Q: What surface of the target does the binder cover?

A: A mostly helical patch near the N-terminus of a thylakoid-associated protein from Nostocales, possibly just one domain of it. The patch mixes hydrophobic side chains with polar and charged ones. None of these binders has been made or tested, so every structure and binding effect is a computed prediction.

Q: The target sequence is: MTEQELLEAMKLTIIARDWQGYLSFRRQLIALDPKFQSKMRAFYEELSDADLIAYADYFGFDQKLPNHIKEYLKIKEKAKQEERERLAQERTSAWETTIQSSKPILRKPSKD

The starting binder, a nanobody numbered sequentially along its chain, is: QVQLQESGGGLVQAGGSLRLSCAVSGISISNRNMYWYRQAPGKQRELVAIIKPDGEGFYADSAKGRFTISRDNTKNTVYLQMDNLKPEDTAVYYCNAYYDDLWYWGQGTQVTVSS

This is the structural model for those sequences.
Amino acid sequence: MTEQELLEAMKLTIIARDWQGYLSFRRQLIALDPKFQSKMRAFYEELSDADLIAYADYFGFDQKLPNHIKEYLKIKEKAKQEERERLAQERTSAWETTIQSSKPILRKPSKD
Amino acid sequence: QVQLQESGGGLVQAGGSLRLSCAVSGISISNRNMYWYRQAPGKQRELVAIIKPDGEGFYADSAKGRFTISRDNTKNTVYLQMDNLKPEDTAVYYCNAYYDDLWYWGQGTQVTVSS
């Protein structure tokens, strides 16, 4: 496949959420053009925001992603970390309630 | 052993229609994306269409509005309906599957569109 045909196939596999197919075509493209990684920014700019969000959710952070997609990933990670902290605090509070009712002197472990 | 067998190719006049079939054995297609490719004389293979397990199809720009990919999981078979055919659609058409890090190809079916 030519470089143009591979680029079209990569776009189609992202639209289809076909990540295995995408990776296979990307490997072929890099074999034809080893410098394609420097062109990833231009490739991302051809995709819709919905396709980029799905891509970023699957593959994670890439410095060449558009700024608003990188910000989406940061917000998502922050929300995930805040939820983990809330669950840990709820478990600590349940433990403290249990200790208060059975033995008031136990110290809770340091969080860090 | 994974085998794919294409059929339904032939000679057709421009503006005509063909329906290609791909019978698959050795794996179930029910949970897999399936693909149609084509290769014109002296050219590399190009991806024409993808079908997801749920039956949703995705098409290259050259095929949009003219081609329809479909599947019948009970027959383990994928189809390509090709309408309003043009001489530029002349190629060998292949179905394929990606399984266990390998691409499996059929032998292809010839489609020839006369002007």
């Amino acid at each position: 496949m030519t470089e143009q045909e591979l680029l079209e196939a990569m776009k189609l596999t992202i639209i289809a959420r076909d990540w295995q197919g995408y990776l296979s075509f990307r490997r072929q493209l890099i074999a034809l053009d080893p410098k394609f990684q420097s062109k990833m920014r231009a490739f991302y700019e051809e995709l819709s925001d919905a396709d980029l969000i799905a891509y970023a959710d699957y593959f994670g952070f890439d410095q060449k992603l558009p700024n608003h997609i990188k910000e989406y990933l940061k917000i998502k990670e922050k929300a995930k970390q805040e939820e983990r902290e809330r669950l840990a605090q709820e478990r600590t509070s349940a433990w403290e309630t249990t200790i208060q009712s059975s033995k008031p002197i136990l110290r809770k472990p340091s969080k860090d | 052993q994974v085998q794919l067998q294409e059929s339904g190719g032939g000679l057709v006049q421009a503006g005509g229609s063909l329906r290609l079939s791909c019978a698959v054995s050795g794996i179930s297609i029910s949970n897999r994306n399936m693909y149609w490719y084509r290769q014109a004389p002296g050219k590399q293979r190009e991806l024409v269409a993808i079908i997801k397990p749920d039956g949703e199809g995705f098409y290259a720009d050259s095929a949009k509005g003219r081609f329809t990919i479909s599947r019948d999981n009970t027959k383990n078979t994928v189809y390509l309906q090709m309408d309003n055919l043009k001489p530029e659609d002349t190629a060998v058409y292949y179905c394929n599957a990606y399984y266990d890090d390998l691409w499996y190809w059929g032998q292809g079916t010839q489609v020839t569109v006369s002007s």

Each variant is compared with the reference, the best design so far. Is p.Tyr98Gln predicted to strengthen or weaken binding?

A: Predicted to weaken it greatly. Tyr98, in the binder's CDR3, rests against the target's Gln20, and with glutamine the binder has no reliable modelled position. A flexible polar amide may be a poor substitute for the ring's broad nonpolar surface.

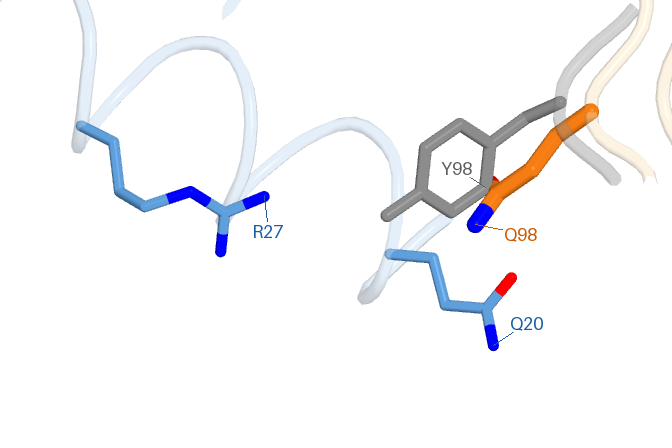
Close-up of p.Tyr98Gln overlaid on the reference pose near Gln20 and Arg27, with the old side chain gray, the new one orange and target residues blue. These views use one predicted model apiece and draw its polar contacts as dashes; the description keeps to bonds found in a majority of the models.

Q: Does p.Tyr59Leu make a better or a worse binder?

A: Neither; predicted binding stays comparable. Tyrosine and leucine at this CDR2 position both only graze the target's Leu12, so little seems to be at stake. The binder's Ile50 gains a contact with the target's Ala16, but the starting design remains the reference.

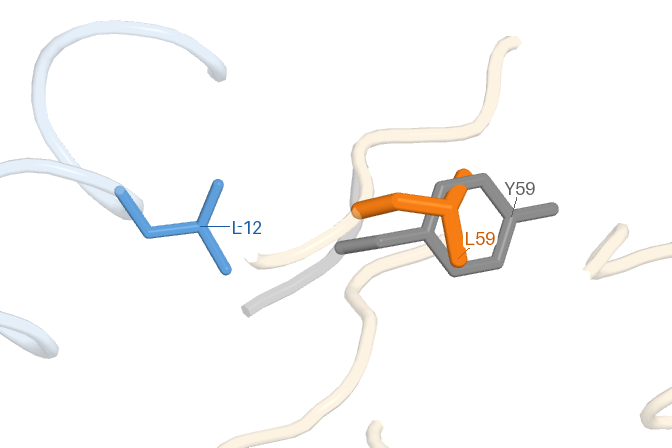
Close-up of p.Tyr59Leu with the target's Leu12.

Q: Rate p.Ile50Tyr: helps, hurts, or neutral?

A: It is predicted to hurt badly. Ile50 in CDR2 nestles against the target's Leu12 and Thr13, while the tyrosine variant yields no dependable complex. The ring is probably too large for a space that suits a compact hydrophobic side chain.

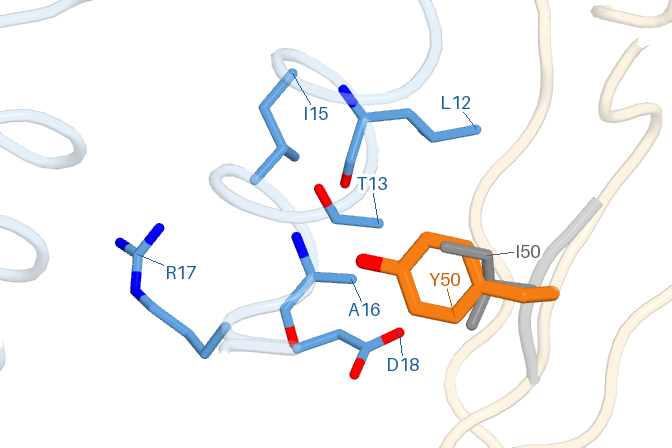
Close-up of p.Ile50Tyr overlaid on the reference pose, with target residues including Leu12, Thr13 and Ala16.

Q: Would p.Phe58Val strengthen the binder's grip?

A: No, predicted binding stays roughly where it was, and the reference is unchanged. Valine in CDR2 reaches the same hydrophobic target residues as phenylalanine: Leu12, Ile15 and Ala16. Elsewhere, gains and losses may cancel. The binder's Asn33 replaces Tyr35 in leaning on the target's Asp18, and at the target's Ala16, the binder's Ile50 gains a contact while its Lys52 loses a hydrogen bond.

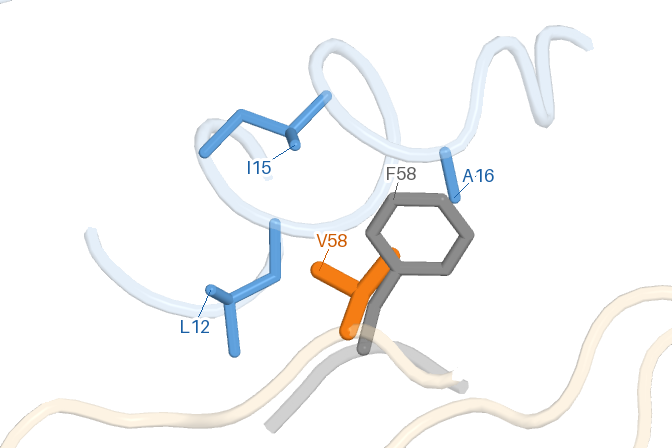
Close-up of p.Phe58Val with the target's Leu12, Ile15 and Ala16.

Q: Is the binder worse than the reference after p.Lys52Pro?

A: Yes, it is predicted to bind far worse. Lys52 in CDR2 lies against the target's Ala16 and hydrogen-bonds to its backbone; with proline, no convincing arrangement emerges. Proline cannot donate that bond, and beside the binder's existing Pro53 it may also distort the loop.

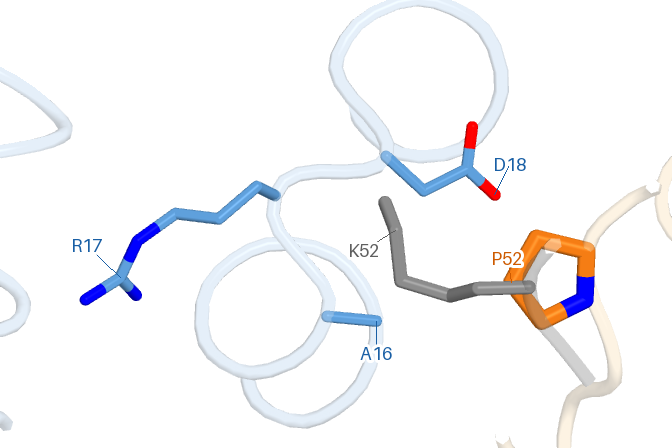
Close-up of p.Lys52Pro with the target's Ala16, Arg17 and Asp18.

Q: Is p.Trp103Arg expected to strengthen or weaken binding?

A: Expected to strengthen it, and this variant becomes the reference. Trp103 in CDR3 covers the target's Gly21 and Ser24 and hydrogen-bonds to the serine. Arginine keeps a bond to Ser24 and lies against the target's Phe25 instead. Its long, flexible chain and flat charged tip can suit an aromatic neighbour, which may explain the gain, even though the binder's Tyr35 no longer presses on the target's Asp18.

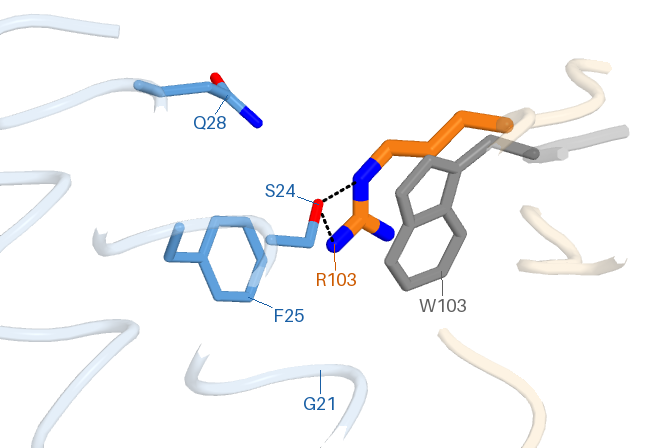
Close-up of p.Trp103Arg with the target's Gly21, Ser24, Phe25 and Gln28.

Q: Does p.Arg103Tyr give a better or a worse binder?

A: A worse one, by prediction. Tyrosine still hydrogen-bonds to the target's Ser24 but gives up the contact with its Phe25. Tryptophan lacks that contact too, which suggests that reaching Phe25 is arginine's advantage.

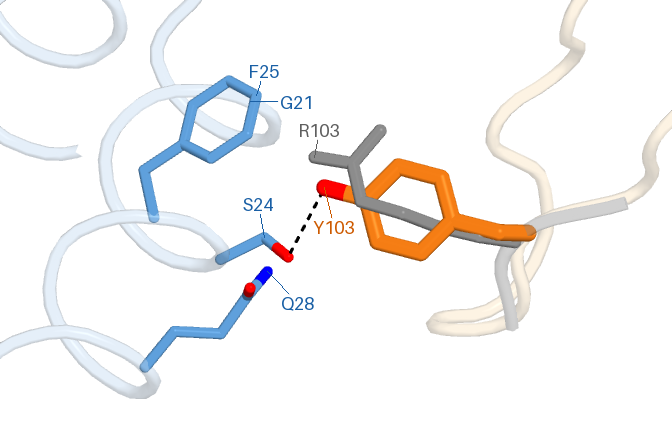
Close-up of p.Arg103Tyr with the target's Gly21, Ser24, Phe25 and Gln28.

Q: How does p.Arg103Ile rate: helpful, harmful, or neutral?

A: Very harmful to predicted binding, with no trustworthy placement on the target. Isoleucine is short and, unlike arginine, tryptophan or tyrosine, has no side-chain group to hydrogen-bond with the target's Ser24. It probably lacks both the reach and the polarity this position needs, so Arg103 stays.

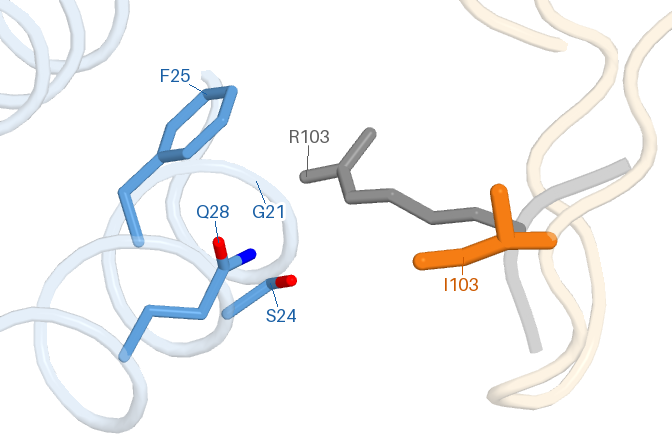
Close-up of p.Arg103Ile overlaid on the reference pose, with the target's Gly21, Ser24, Phe25 and Gln28.

Q: With Arg103 in place, would p.Phe58Val tighten the grip?

A: No, it weakens the predicted grip. This time valine touches the target's Ile15 and Ala16 but loses Leu12, and the binder's Lys52 again drops its bond to the Ala16 backbone. The binder gains contacts from Ile50 and Lys52 to that alanine, and from Asn33 to the target's Asp18, but these apparently do not compensate. A replacement tolerated in one background can be costly in another.

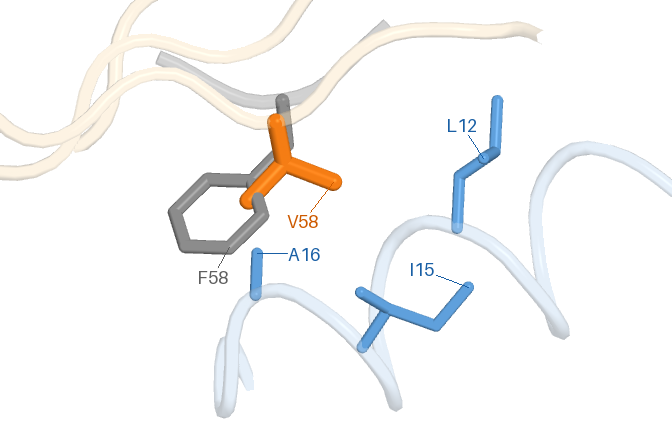
Close-up of p.Phe58Val with the target's Leu12, Ile15 and Ala16.

Q: Does p.Tyr59Lys leave the binder worse than the reference?

A: No, it is predicted to bind about the same and is not kept. Like tyrosine, lysine only brushes the target's Leu12. A position this peripheral can presumably take a charge without burying it.

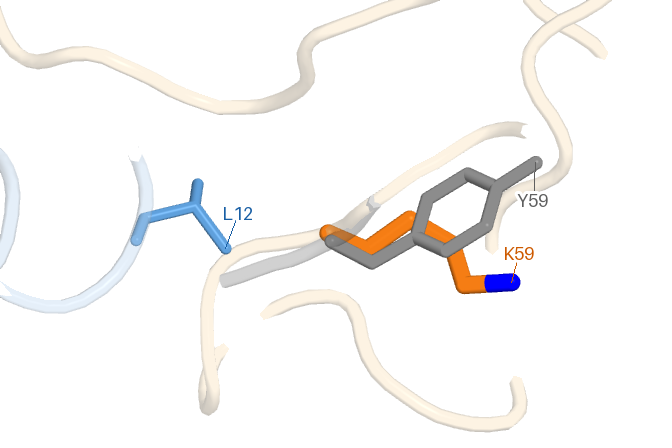
Close-up of p.Tyr59Lys with the target's Leu12.

Q: On the Arg103 background, is p.Tyr59Leu predicted to strengthen or weaken binding?

A: Predicted to strengthen it, so the reference now carries p.Tyr59Leu+p.Trp103Arg. Leucine, like tyrosine, makes only glancing contact with the target's Leu12, and the binder's Ile50 gains a contact with the target's Ala16. The same happens in the starting background without benefit, so the contacts do not explain this improvement.

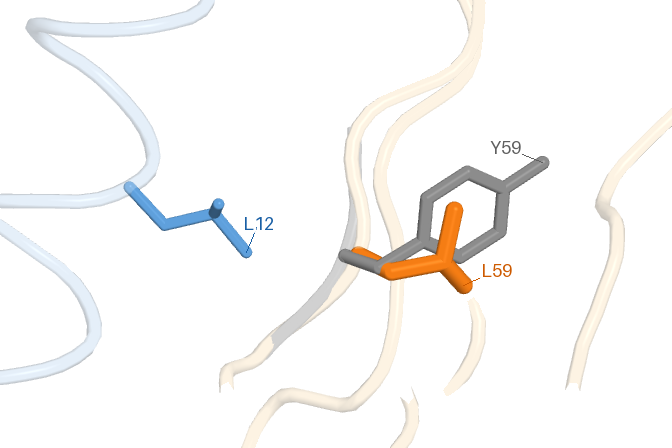
Close-up of p.Tyr59Leu with the target's Leu12.

Q: Does p.Phe58Leu turn this into a better or a worse binder?

A: A far worse binder, as modelled. In this reference, Phe58 sits against the target's Ile15 and Ala16, whereas the leucine variant finds no credible binding position. Shape may matter as well as hydrophobicity, but size alone cannot be the reason, since the smaller valine still gives a complex in earlier backgrounds.

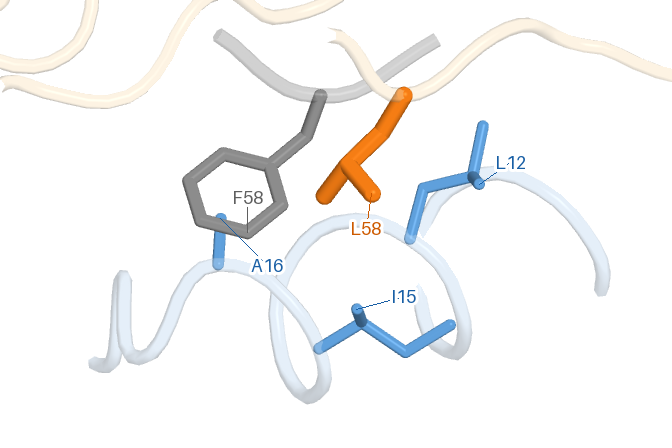
Close-up of p.Phe58Leu with the target's Leu12, Ile15 and Ala16.

Q: Rate p.Tyr35Ala: helps, hurts, or neutral?

A: It hurts predicted binding severely. Tyr35 in CDR1 hydrogen-bonds to the target's Asp18, and with alanine the complex cannot be modelled reliably. Removing both ring and hydroxyl probably leaves a gap and deprives the aspartate of a partner.

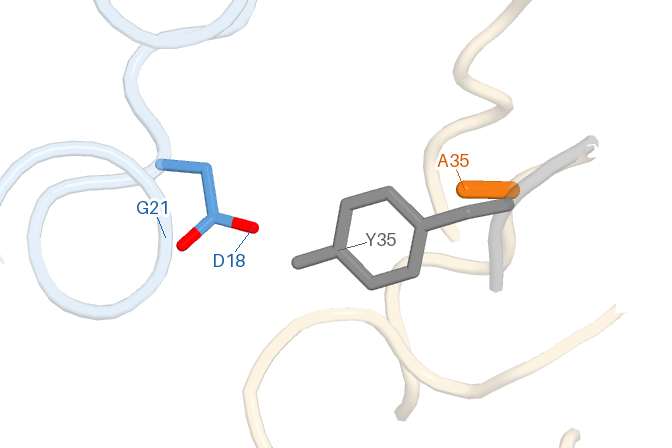
Close-up of p.Tyr35Ala with the target's Asp18 and Gly21.

Q: Would p.Tyr35Lys strengthen the binder's hold?

A: No, the predicted hold is far weaker, again without a dependable placement. Lysine could in principle pair with the target's Asp18, but an opposite charge is evidently not enough. Together with alanine, this suggests that the site needs tyrosine's rigid ring to fill space and position its hydrogen bond.

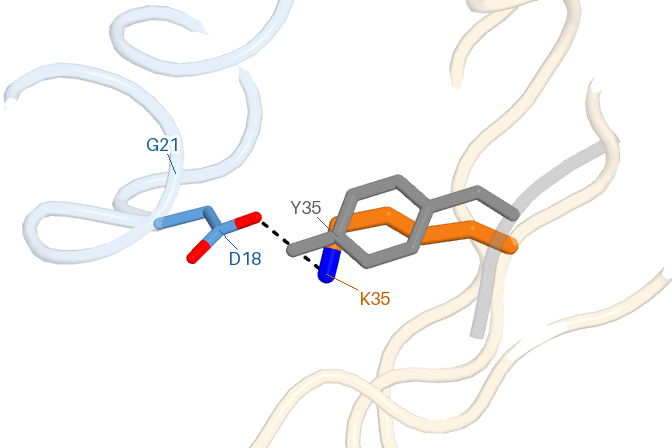
Close-up of p.Tyr35Lys with the target's Asp18 and Gly21.

Q: Is the binder worse than the reference after p.Tyr98Leu?

A: No, it is predicted to bind better, and it becomes the reference. In the previous reference, Tyr98 contacts the target's Gln20 and Ser24 and hydrogen-bonds to its Arg27. Leucine keeps the first two contacts and gives up the bond. Given glutamine's result, nonpolar bulk seems to matter more here than hydrogen bonding, though the contacts do not show why leucine beats tyrosine.

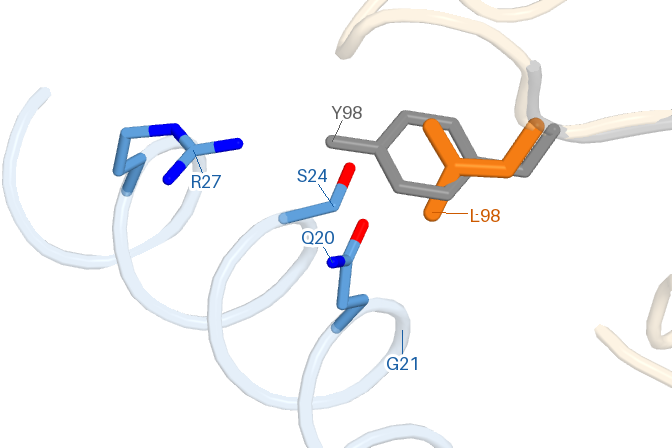
Close-up of p.Tyr98Leu with the target's Gln20, Gly21, Ser24 and Arg27.

Q: Is p.Ser28Thr expected to strengthen or weaken binding?

A: Neither; predicted binding stays about the same, and the replacement is not kept. Neither serine nor threonine at this CDR1 position makes lasting contact with the target, so the extra methyl group probably has nothing to act on.

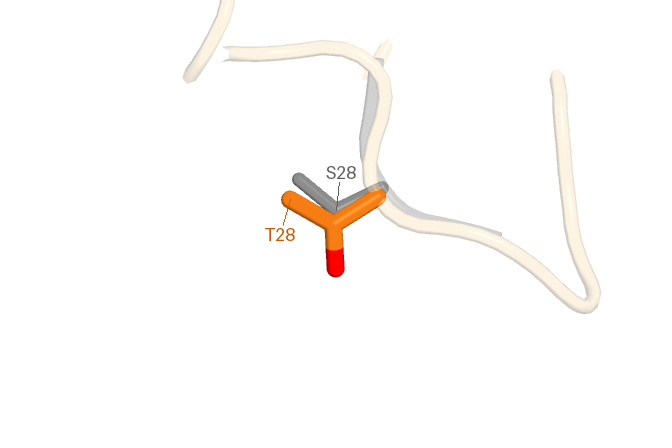
Close-up of p.Ser28Thr, with no target residue near enough to be drawn.

Q: Which design is best overall?

A: The one with p.Tyr59Leu+p.Tyr98Leu+p.Trp103Arg. It is predicted to bind far better than the starting design, and its interface is modelled with confidence. Its sequence is: QVQLQESGGGLVQAGGSLRLSCAVSGISISNRNMYWYRQAPGKQRELVAIIKPDGEGFLADSAKGRFTISRDNTKNTVYLQMDNLKPEDTAVYYCNALYDDLRYWGQGTQVTVSS

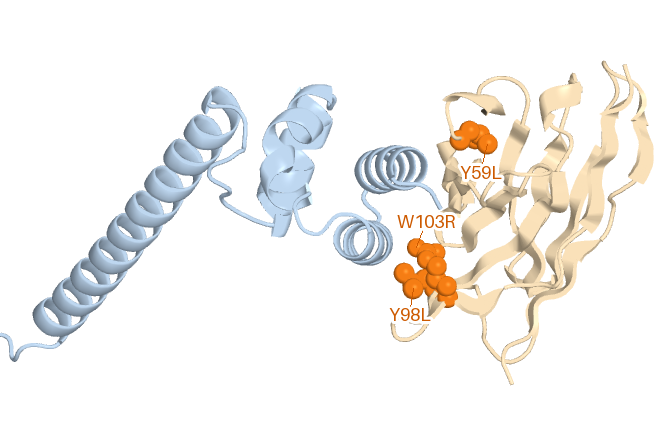
The whole final complex, with the target pale blue, the binder pale orange, and the side chains of p.Tyr59Leu+p.Tyr98Leu+p.Trp103Arg as orange spheres.

Q: What does this target want from a binder?

A: The predictions favor hydrophobic cover for the target's Leu12, Ile15 and Ala16, supplied by the binder's compact Ile50 and aromatic Phe58. Beside these, they favor hydrogen-bond donors: the binder's Tyr35 for the target's Asp18, and its Lys52 for the backbone of the target's Ala16. In CDR3, they favor nonpolar Leu98 against the target's Gln20 and Ser24, and the long, polar Arg103, which reaches both Ser24 and Phe25. Leucine is preferred at the binder's peripheral position 59, but only in the Arg103 background.

Other binder contacts in the final model are never varied, so their importance is unknown. They include Asn33 with the target's Asp18, a salt bridge from Asp101 to the target's Arg27, framework Tyr37 and Leu47 against the target's Phe25, and framework Gln44 at the target's N-terminus.

In the binder, the predictions argue against a bulky ring at 50, proline at 52, smaller aliphatic side chains at 58, alanine or lysine at 35, glutamine at 98, and side chains at 103 that miss the target's Ser24 or Phe25.